User: How can a small protein grip a surface that mixes a strand's polar backbone, hydrophobic side chains and many charges? That is the problem at this site on an N-acetyltransferase from Cellulomonas fimi.

Target sequence: MTPADAGAVLAIYADGVATGIATLETEVPTWSAWDAGHLPDHRLVAVDDDGAASPDGPLLGWVAVSATSARAVYAGVVEVSVYVAASARGRGVGGALLDAVVESSERAGIWTLQSGVLAENSASLALHARHGFRRVGVRERIGARHGVWRDVVLLERRSARV

Starting minibinder, 77 residues: QDFRIRFPISELPNENGVELTIALAESSQKEVKDDDGRPVIEYDGIVTVKDKDGKERTERRPVYRVRDEDGYYYWEF

Computed backbone of the complex, before any changes:
Amino acid sequence: MTPADAGAVLAIYADGVATGIATLETEVPTWSAWDAGHLPDHRLVAVDDDGAASPDGPLLGWVAVSATSARAVYAGVVEVSVYVAASARGRGVGGALLDAVVESSERAGIWTLQSGVLAENSASLALHARHGFRRVGVRERIGARHGVWRDVVLLERRSARV
Amino acid sequence: QDFRIRFPISELPNENGVELTIALAESSQKEVKDDDGRPVIEYDGIVTVKDKDGKERTERRPVYRVRDEDGYYYWEF
């Protein structure tokens, strides 16, 4: 991911917000806020292959991580976010992004990925389960969206190599 | 139409100011054997090198995901 991707990253995030099941957030952040909220590393994008052998095709999805705690003993535990453009769904993009961020994070000594998925988001729950995330539990009514309490499923992947 | 995962390679030897990026076609992945008969994963890749002067060169070539003795992956091309 580079600064040139910012517009497409936020546009894909906006599609996620519009679904009402991808995030509790109701608004798209500024790039500055998004950038500050995620680690500078382990930011990956999926790009469409236009047949020109170019690395700069349209963005289909992104993955990024954020710290879960300021405590040094949890430095190797991060939260993962994966977003796929509506037009790119069903092509294996989300799975490829998860596999890539697992590899990137493990090389940096990160030992645990966490994900919070809204309980209604069955596609995301299935995607994470296929990629080695276990269901830790349900965070009942942990947040509200448009005045409605929502449950978040806590998922976790413990690296076998770190 | 296929897609690629694009990411920087920070783990390769980095000459002063040199940046490496690879873009891998996920559907192209296949298991192959290296010269020693060890299994590795081959991808259809695009490698971009940005030198210290900001000049970019892009080459389409095979990229290999290789597992070390500790089970970590690194990239070869």

Advisor: The binder's first strand hydrogen-bonds to the backbone of target V45 and V47, while its F3, I5 and F7 cover hydrophobic residues nearby. Its fifth and sixth strands meet a charged patch around target E103. All structures and outcomes here are a model's predictions, unverified by measurement. Each variant carries swaps in the binder and is compared with the parent, the best design so far.

User: Is predicted binding preserved in the A23I variant?

Advisor: No, it's predicted to fall sharply. A23, on the second strand, rests against target P55. With isoleucine there is no reliable bound arrangement, perhaps because a branched side chain needs more room than this spot offers.

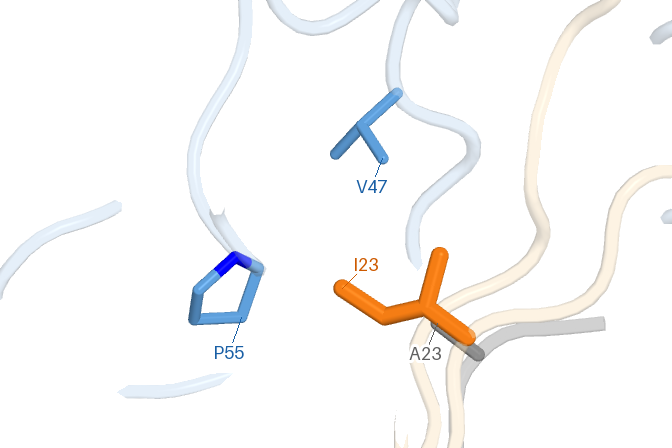
A23I near target V47 and P55, with the old side chain gray, the new one orange and target residues blue. In every panel, a dashed line is a polar contact in that particular model; a bond that most other predictions lack is treated as absent in the text.

User: Does Y73R bring stronger predicted binding than the parent's?

Advisor: No; modelled binding is about equal. On the sixth strand, Y73 lies against target E103 and R161, and its backbone hydrogen-bonds to target R107. Arginine adds a salt bridge to E103 but gives up the other two partners, and binder Y72 also loses its hold on target R161. Gains and losses may cancel, and the parent stays.

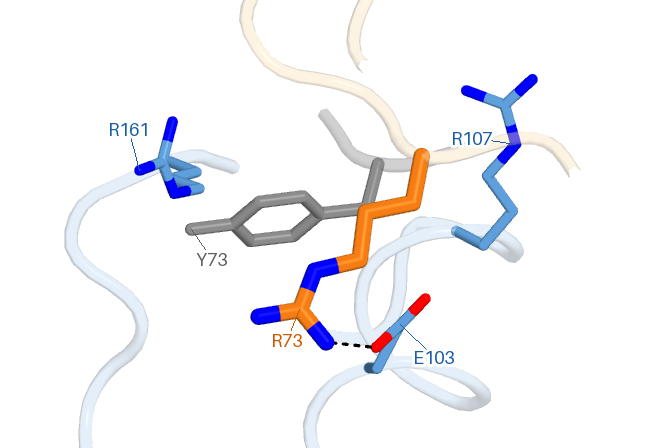
Y73R with target E103, R107 and R161.

User: Evaluate how I5K+E11D affects the binder.

Advisor: It probably falls far below the parent. I5, on the first strand, nestles among target A46, A96 and L97, while loop residue E11 forms a salt bridge with target R107. The variant has no dependable placement. Burying lysine's charge is a plausible cause, though the shorter aspartate could contribute.

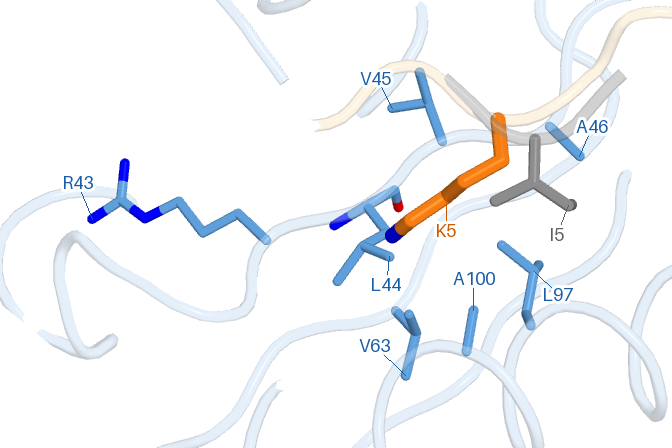
I5K overlaid on the parent's pose, with target L44, A46, L97 and A100.

User: Does modelled binding survive E11Q+R65F?

Advisor: No, it's predicted to be greatly reduced. E11 pairs with target R107, and R65, on the fifth strand, with target E103. Neither replacement is charged, so neither can form those salt bridges. That may be why no convincing complex emerges, but the swaps cannot be judged separately.

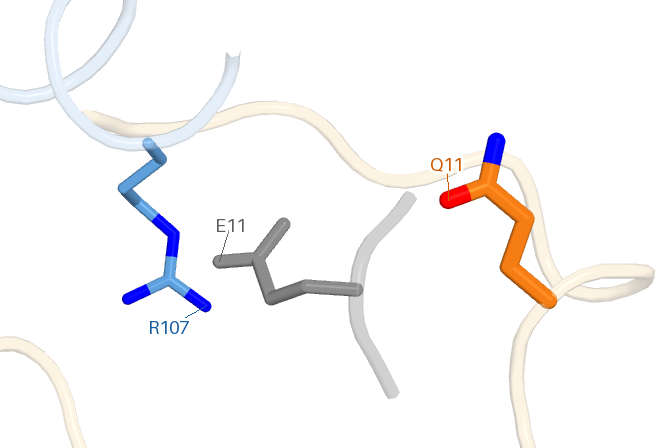
E11Q overlaid on the parent's pose, beside target R107.

User: Is D2Y+F7E expected to bind more strongly?

Advisor: No, predicted binding weakens greatly. D2, in the opening loop, uses its backbone to hydrogen-bond with target D49 and R91, and first-strand F7 covers target L44. The variant's position is uncertain. Glutamate would be a poor partner for leucine, although the added tyrosine may also matter.

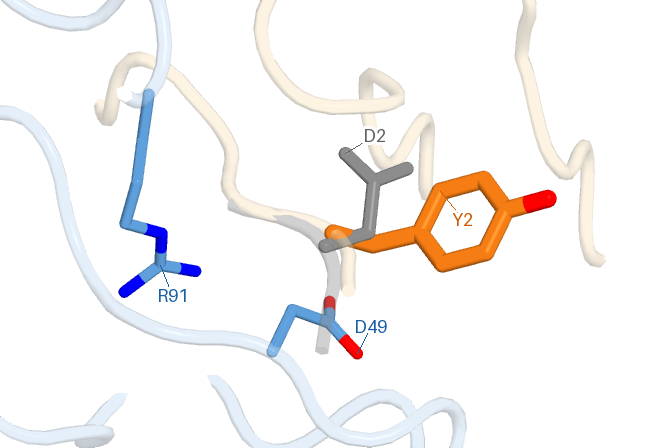
D2Y with target D49 and R91.

User: How does Q1R+I5Y compare with the parent?

Advisor: It probably does far worse. The terminal Q1 touches target D48 and hydrogen-bonds to target D49 and R91, and I5 occupies the hydrophobic patch. The variant finds no clear docking position. Tyrosine may be too large and polar for I5's place, but the arginine's share is unknown.

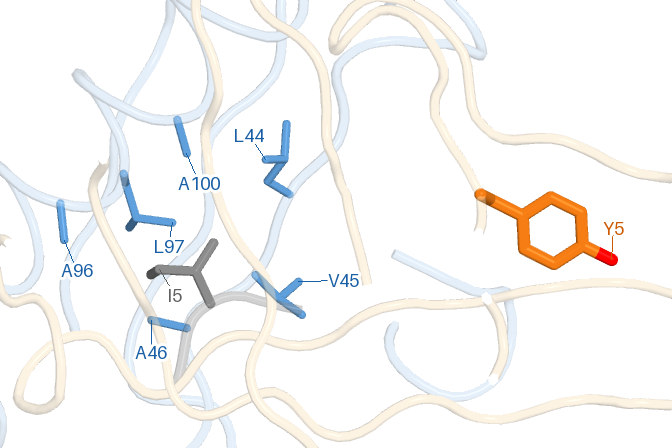
I5Y overlaid on the parent's pose, with target L44, A46, A96 and L97.

User: Is computed binding retained with A23K+T58V?

Advisor: No, it's predicted to be reduced. A23 sits against target P55, while fifth-strand T58 only grazes target A53 and P55. The new contacts cannot be trusted. Like A23I, this suggests that position 23 suits a small residue, though T58V clouds the comparison.

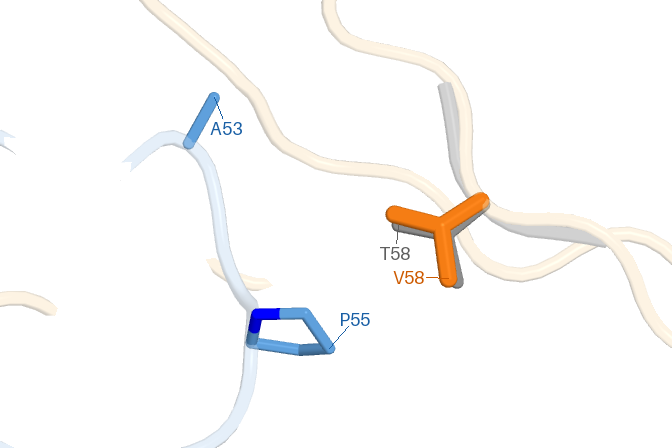
T58V with target A53 and P55.

User: Does R65K strengthen predicted binding?

Advisor: Yes, stronger binding is predicted, and this variant becomes the parent. Lysine keeps the salt bridge to target E103 without arginine's packing against it. Elsewhere, binder I5 gains contact with target L44, while binder Y72 and Y73 loosen from target R161. The slimmer cation may let the binder settle differently while preserving the charge pair.

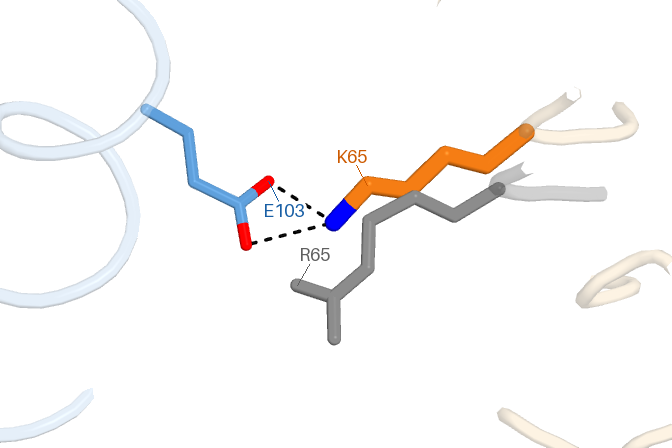
R65K beside target E103.

User: Evaluate D2L+Y74R against this parent.

Advisor: It probably underperforms by a wide margin. L2 keeps the backbone hydrogen bond to target D49 and replaces a like-charge encounter with packing, but loses the backbone bond to target R91. Position 74, on the sixth strand, only brushes target R107 before and after. These modest changes don't readily explain so large a drop.

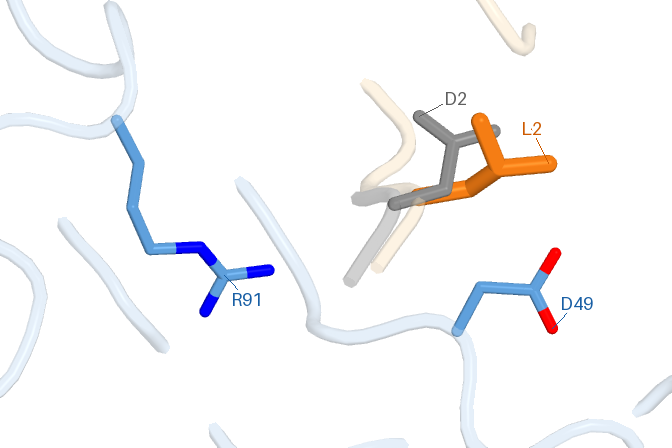
D2L with target D49 and R91.

User: Is binding expected to hold up in Q1Y?

Advisor: No, a steep loss is predicted. In this parent, Q1 hydrogen-bonds to target D48 and the backbone of target D49, and through its own backbone to target R91. Tyrosine leaves the binder without a credible placement, possibly because a rigid ring cannot reproduce the flexible amide's bonds.

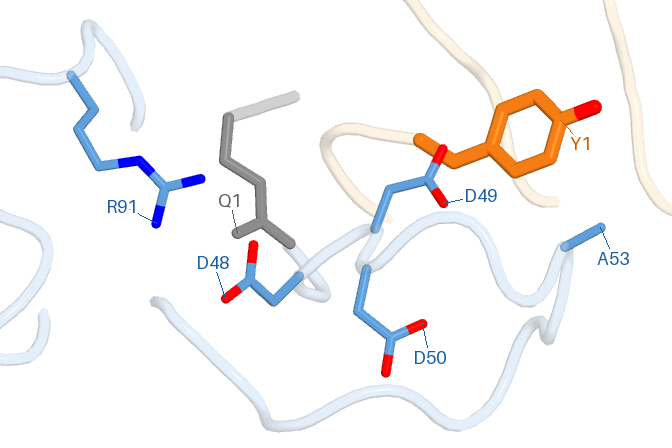
Q1Y overlaid on the parent's pose, with target D48, D49 and R91.

User: Does R67K give tighter modelled binding?

Advisor: No; predicted binding roughly matches the parent's, so R67 stays. This fifth-strand arginine lies near target R161, another positive charge. Lysine avoids that encounter but finds no lasting partner, and binder I5 loses contact with target L44.

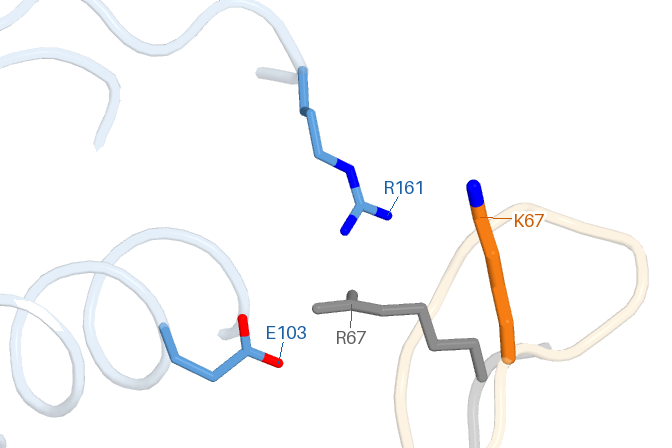
R67K with target E103 and R161.

User: How does R4W affect the binder?

Advisor: It probably matches the parent, and isn't kept. On the first strand, both residues make a backbone hydrogen bond with target V47 and lean on target D49. Tryptophan trades the D49 salt bridge for packing against target P55, suggesting that either interaction can serve while the strands stay paired.

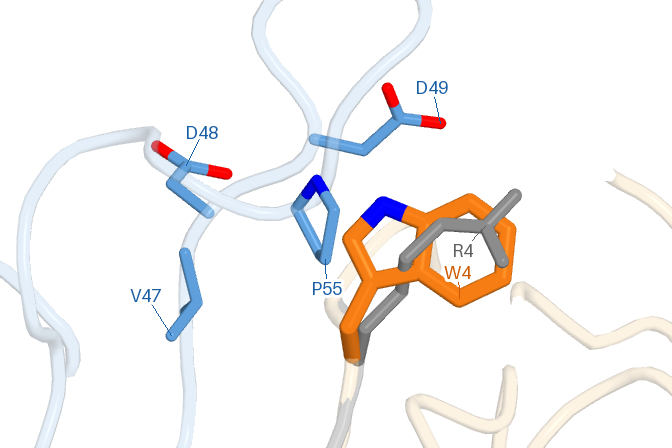
R4W with target V47, D48, D49 and P55.

User: Is predicted binding preserved in P8I+R67Y?

Advisor: No, it's computed to drop heavily. First-strand P8 only skims target M1 and R43, and R67 sits near target R161. The variant has no well-defined pose, which those marginal contacts don't explain. Proline restricts the backbone, so losing it might reshape the strand, but neither swap is isolated.

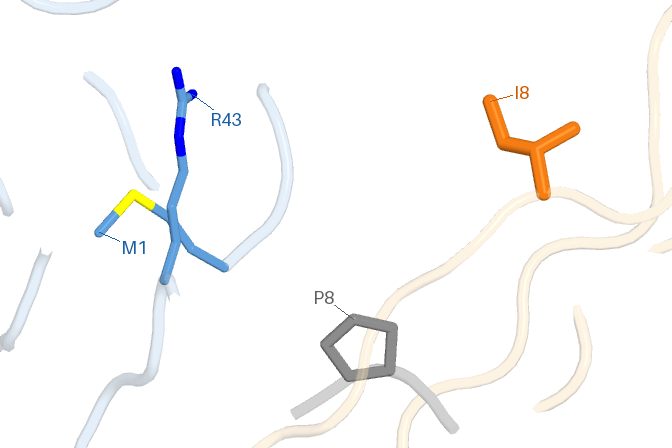
P8I overlaid on the parent's pose, with target M1 and R43.

User: Does E11R bring about stronger computed binding?

Advisor: No; it's predicted to be about level, and E11 stays. In this parent, E11 lies near the like-charged target D41 rather than bridging to target R107. Arginine makes no persistent contact, and binder T21 replaces A23 against target P55. The charge at position 11 seems to matter little here.

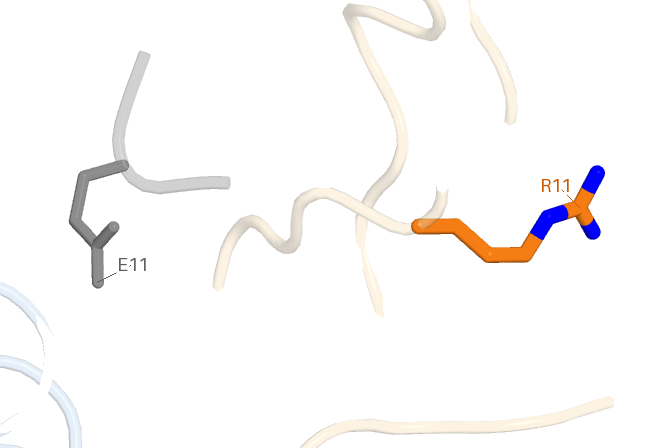
E11R with the old binder overlaid on the new pose and no target residue close enough to draw.

User: Evaluate L12H relative to the parent.

Advisor: It probably performs about the same, and isn't adopted. Neither side chain at this loop position consistently reaches the target, which may explain the tolerance. Binder I5 again loses target L44 at no evident cost, so that contact alone is unlikely to explain the gain from R65K.

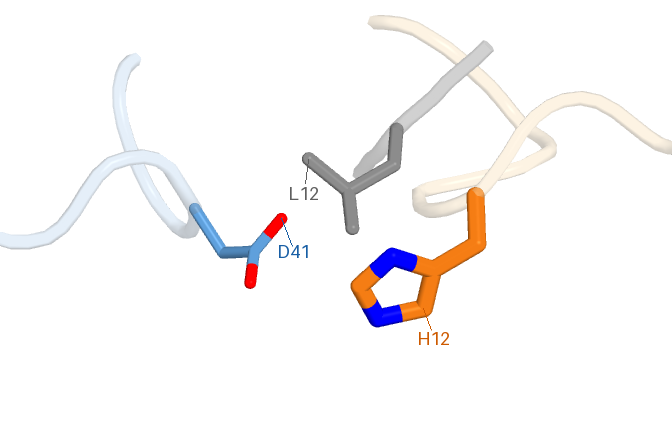
L12H with target D41.

User: Does T48D+Y73R maintain modelled binding?

Advisor: No, it's predicted to be much weaker. Fourth-strand T48 lightly touches target P55, and Y73 engages target E103 and R107. No trustworthy complex results. Y73R alone is neutral in the starting design, so suspicion falls on placing aspartate near an acidic target loop, though the parent differs too.

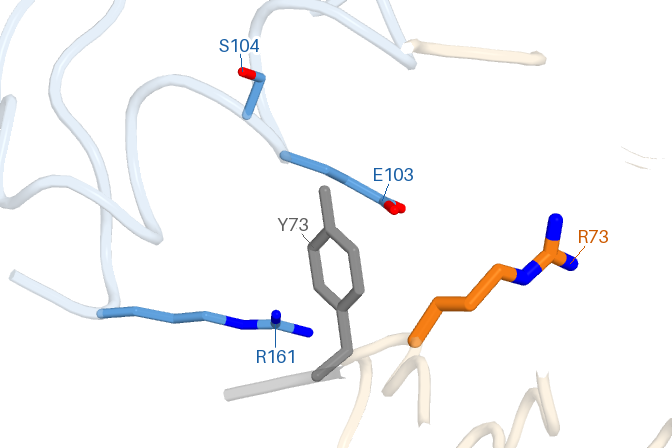
Y73R overlaid on the parent's pose, with target E103, S104 and R161.

User: Is stronger binding predicted for Y72F+Y74R?

Advisor: Yes, modelled binding strengthens, and both swaps enter the parent. On the sixth strand, Y72 makes only glancing contact, whereas F72 packs against target E106, R161 and V162. Dropping the hydroxyl may help the ring settle on their nonpolar portions. R74 has no stable target contact, so the contacts point to F72, but no variant separates the two.

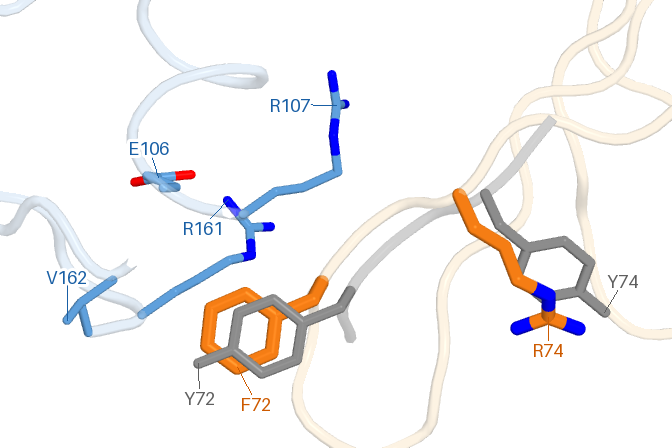
Y72F+Y74R with target E106, R107, R161 and V162.

User: How does E26Q compare with that parent?

Advisor: It probably outperforms it, and is carried forward. This loop residue rests on target A96 either way, while binder Q1 regains a hydrogen bond to the backbone of target D49. Glutamine keeps glutamate's shape without its charge, which may suit a largely acidic surface, though the local contacts don't establish that.

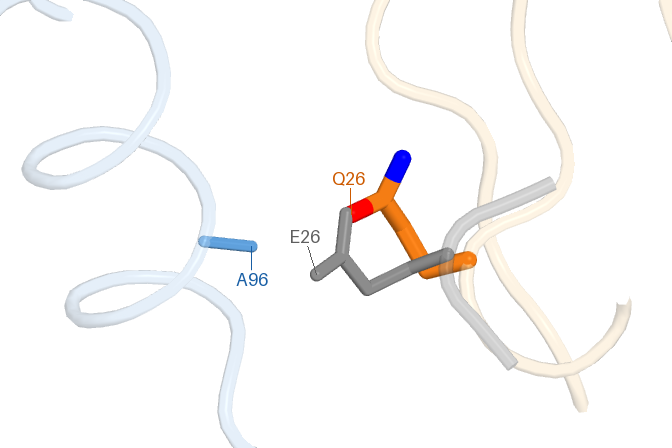
E26Q beside target A96.

User: Which design is best overall?

Advisor: The one carrying E26Q+R65K+Y72F+Y74R, which is predicted to be far better than the start, with a confidently modelled interface.

Its sequence: QDFRIRFPISELPNENGVELTIALAQSSQKEVKDDDGRPVIEYDGIVTVKDKDGKERTERRPVYKVRDEDGFYRWEF

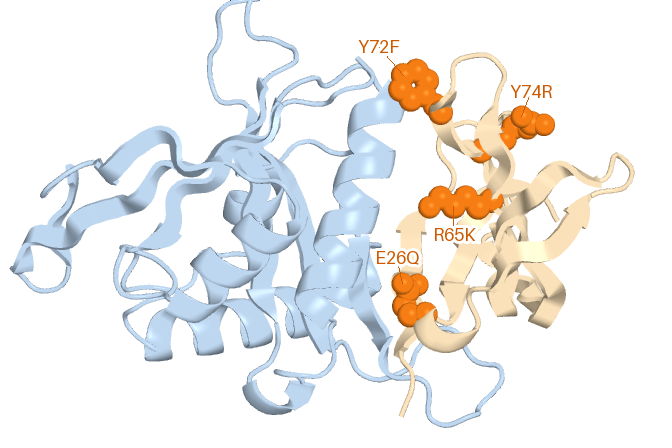
The whole final complex, with the target pale blue, the binder pale orange and side chains that differ from the start as orange spheres.

User: What does this target want from a binder?

Advisor: The predictions favor backbone pairing from binder positions 2, 4 and 6 to target D49, V47 and V45, with hydrophobic side chains alongside. Binder F3 covers target L60, V93 and A96, binder I5 meets target A46 and L97, and binder F7 covers target L44. Glutamine suits position 1, R6 supplies a salt bridge to target D5, and position 4 accepts arginine or tryptophan.

Around that strand, they favor a small A23 and a hydrophobic I46 against target P55, neutral Q26 on target A96, and K65 opposite target E103. They also favor F72, accompanied by R74, against target E106, R161 and V162.

They disfavor isoleucine at position 23 and tyrosine at position 1. Less certainly, because the evidence comes from paired swaps, they argue against charged or polar residues at 5 and 7, an acid at 48, replacing D2 or P8, and removing the positive charge at 65.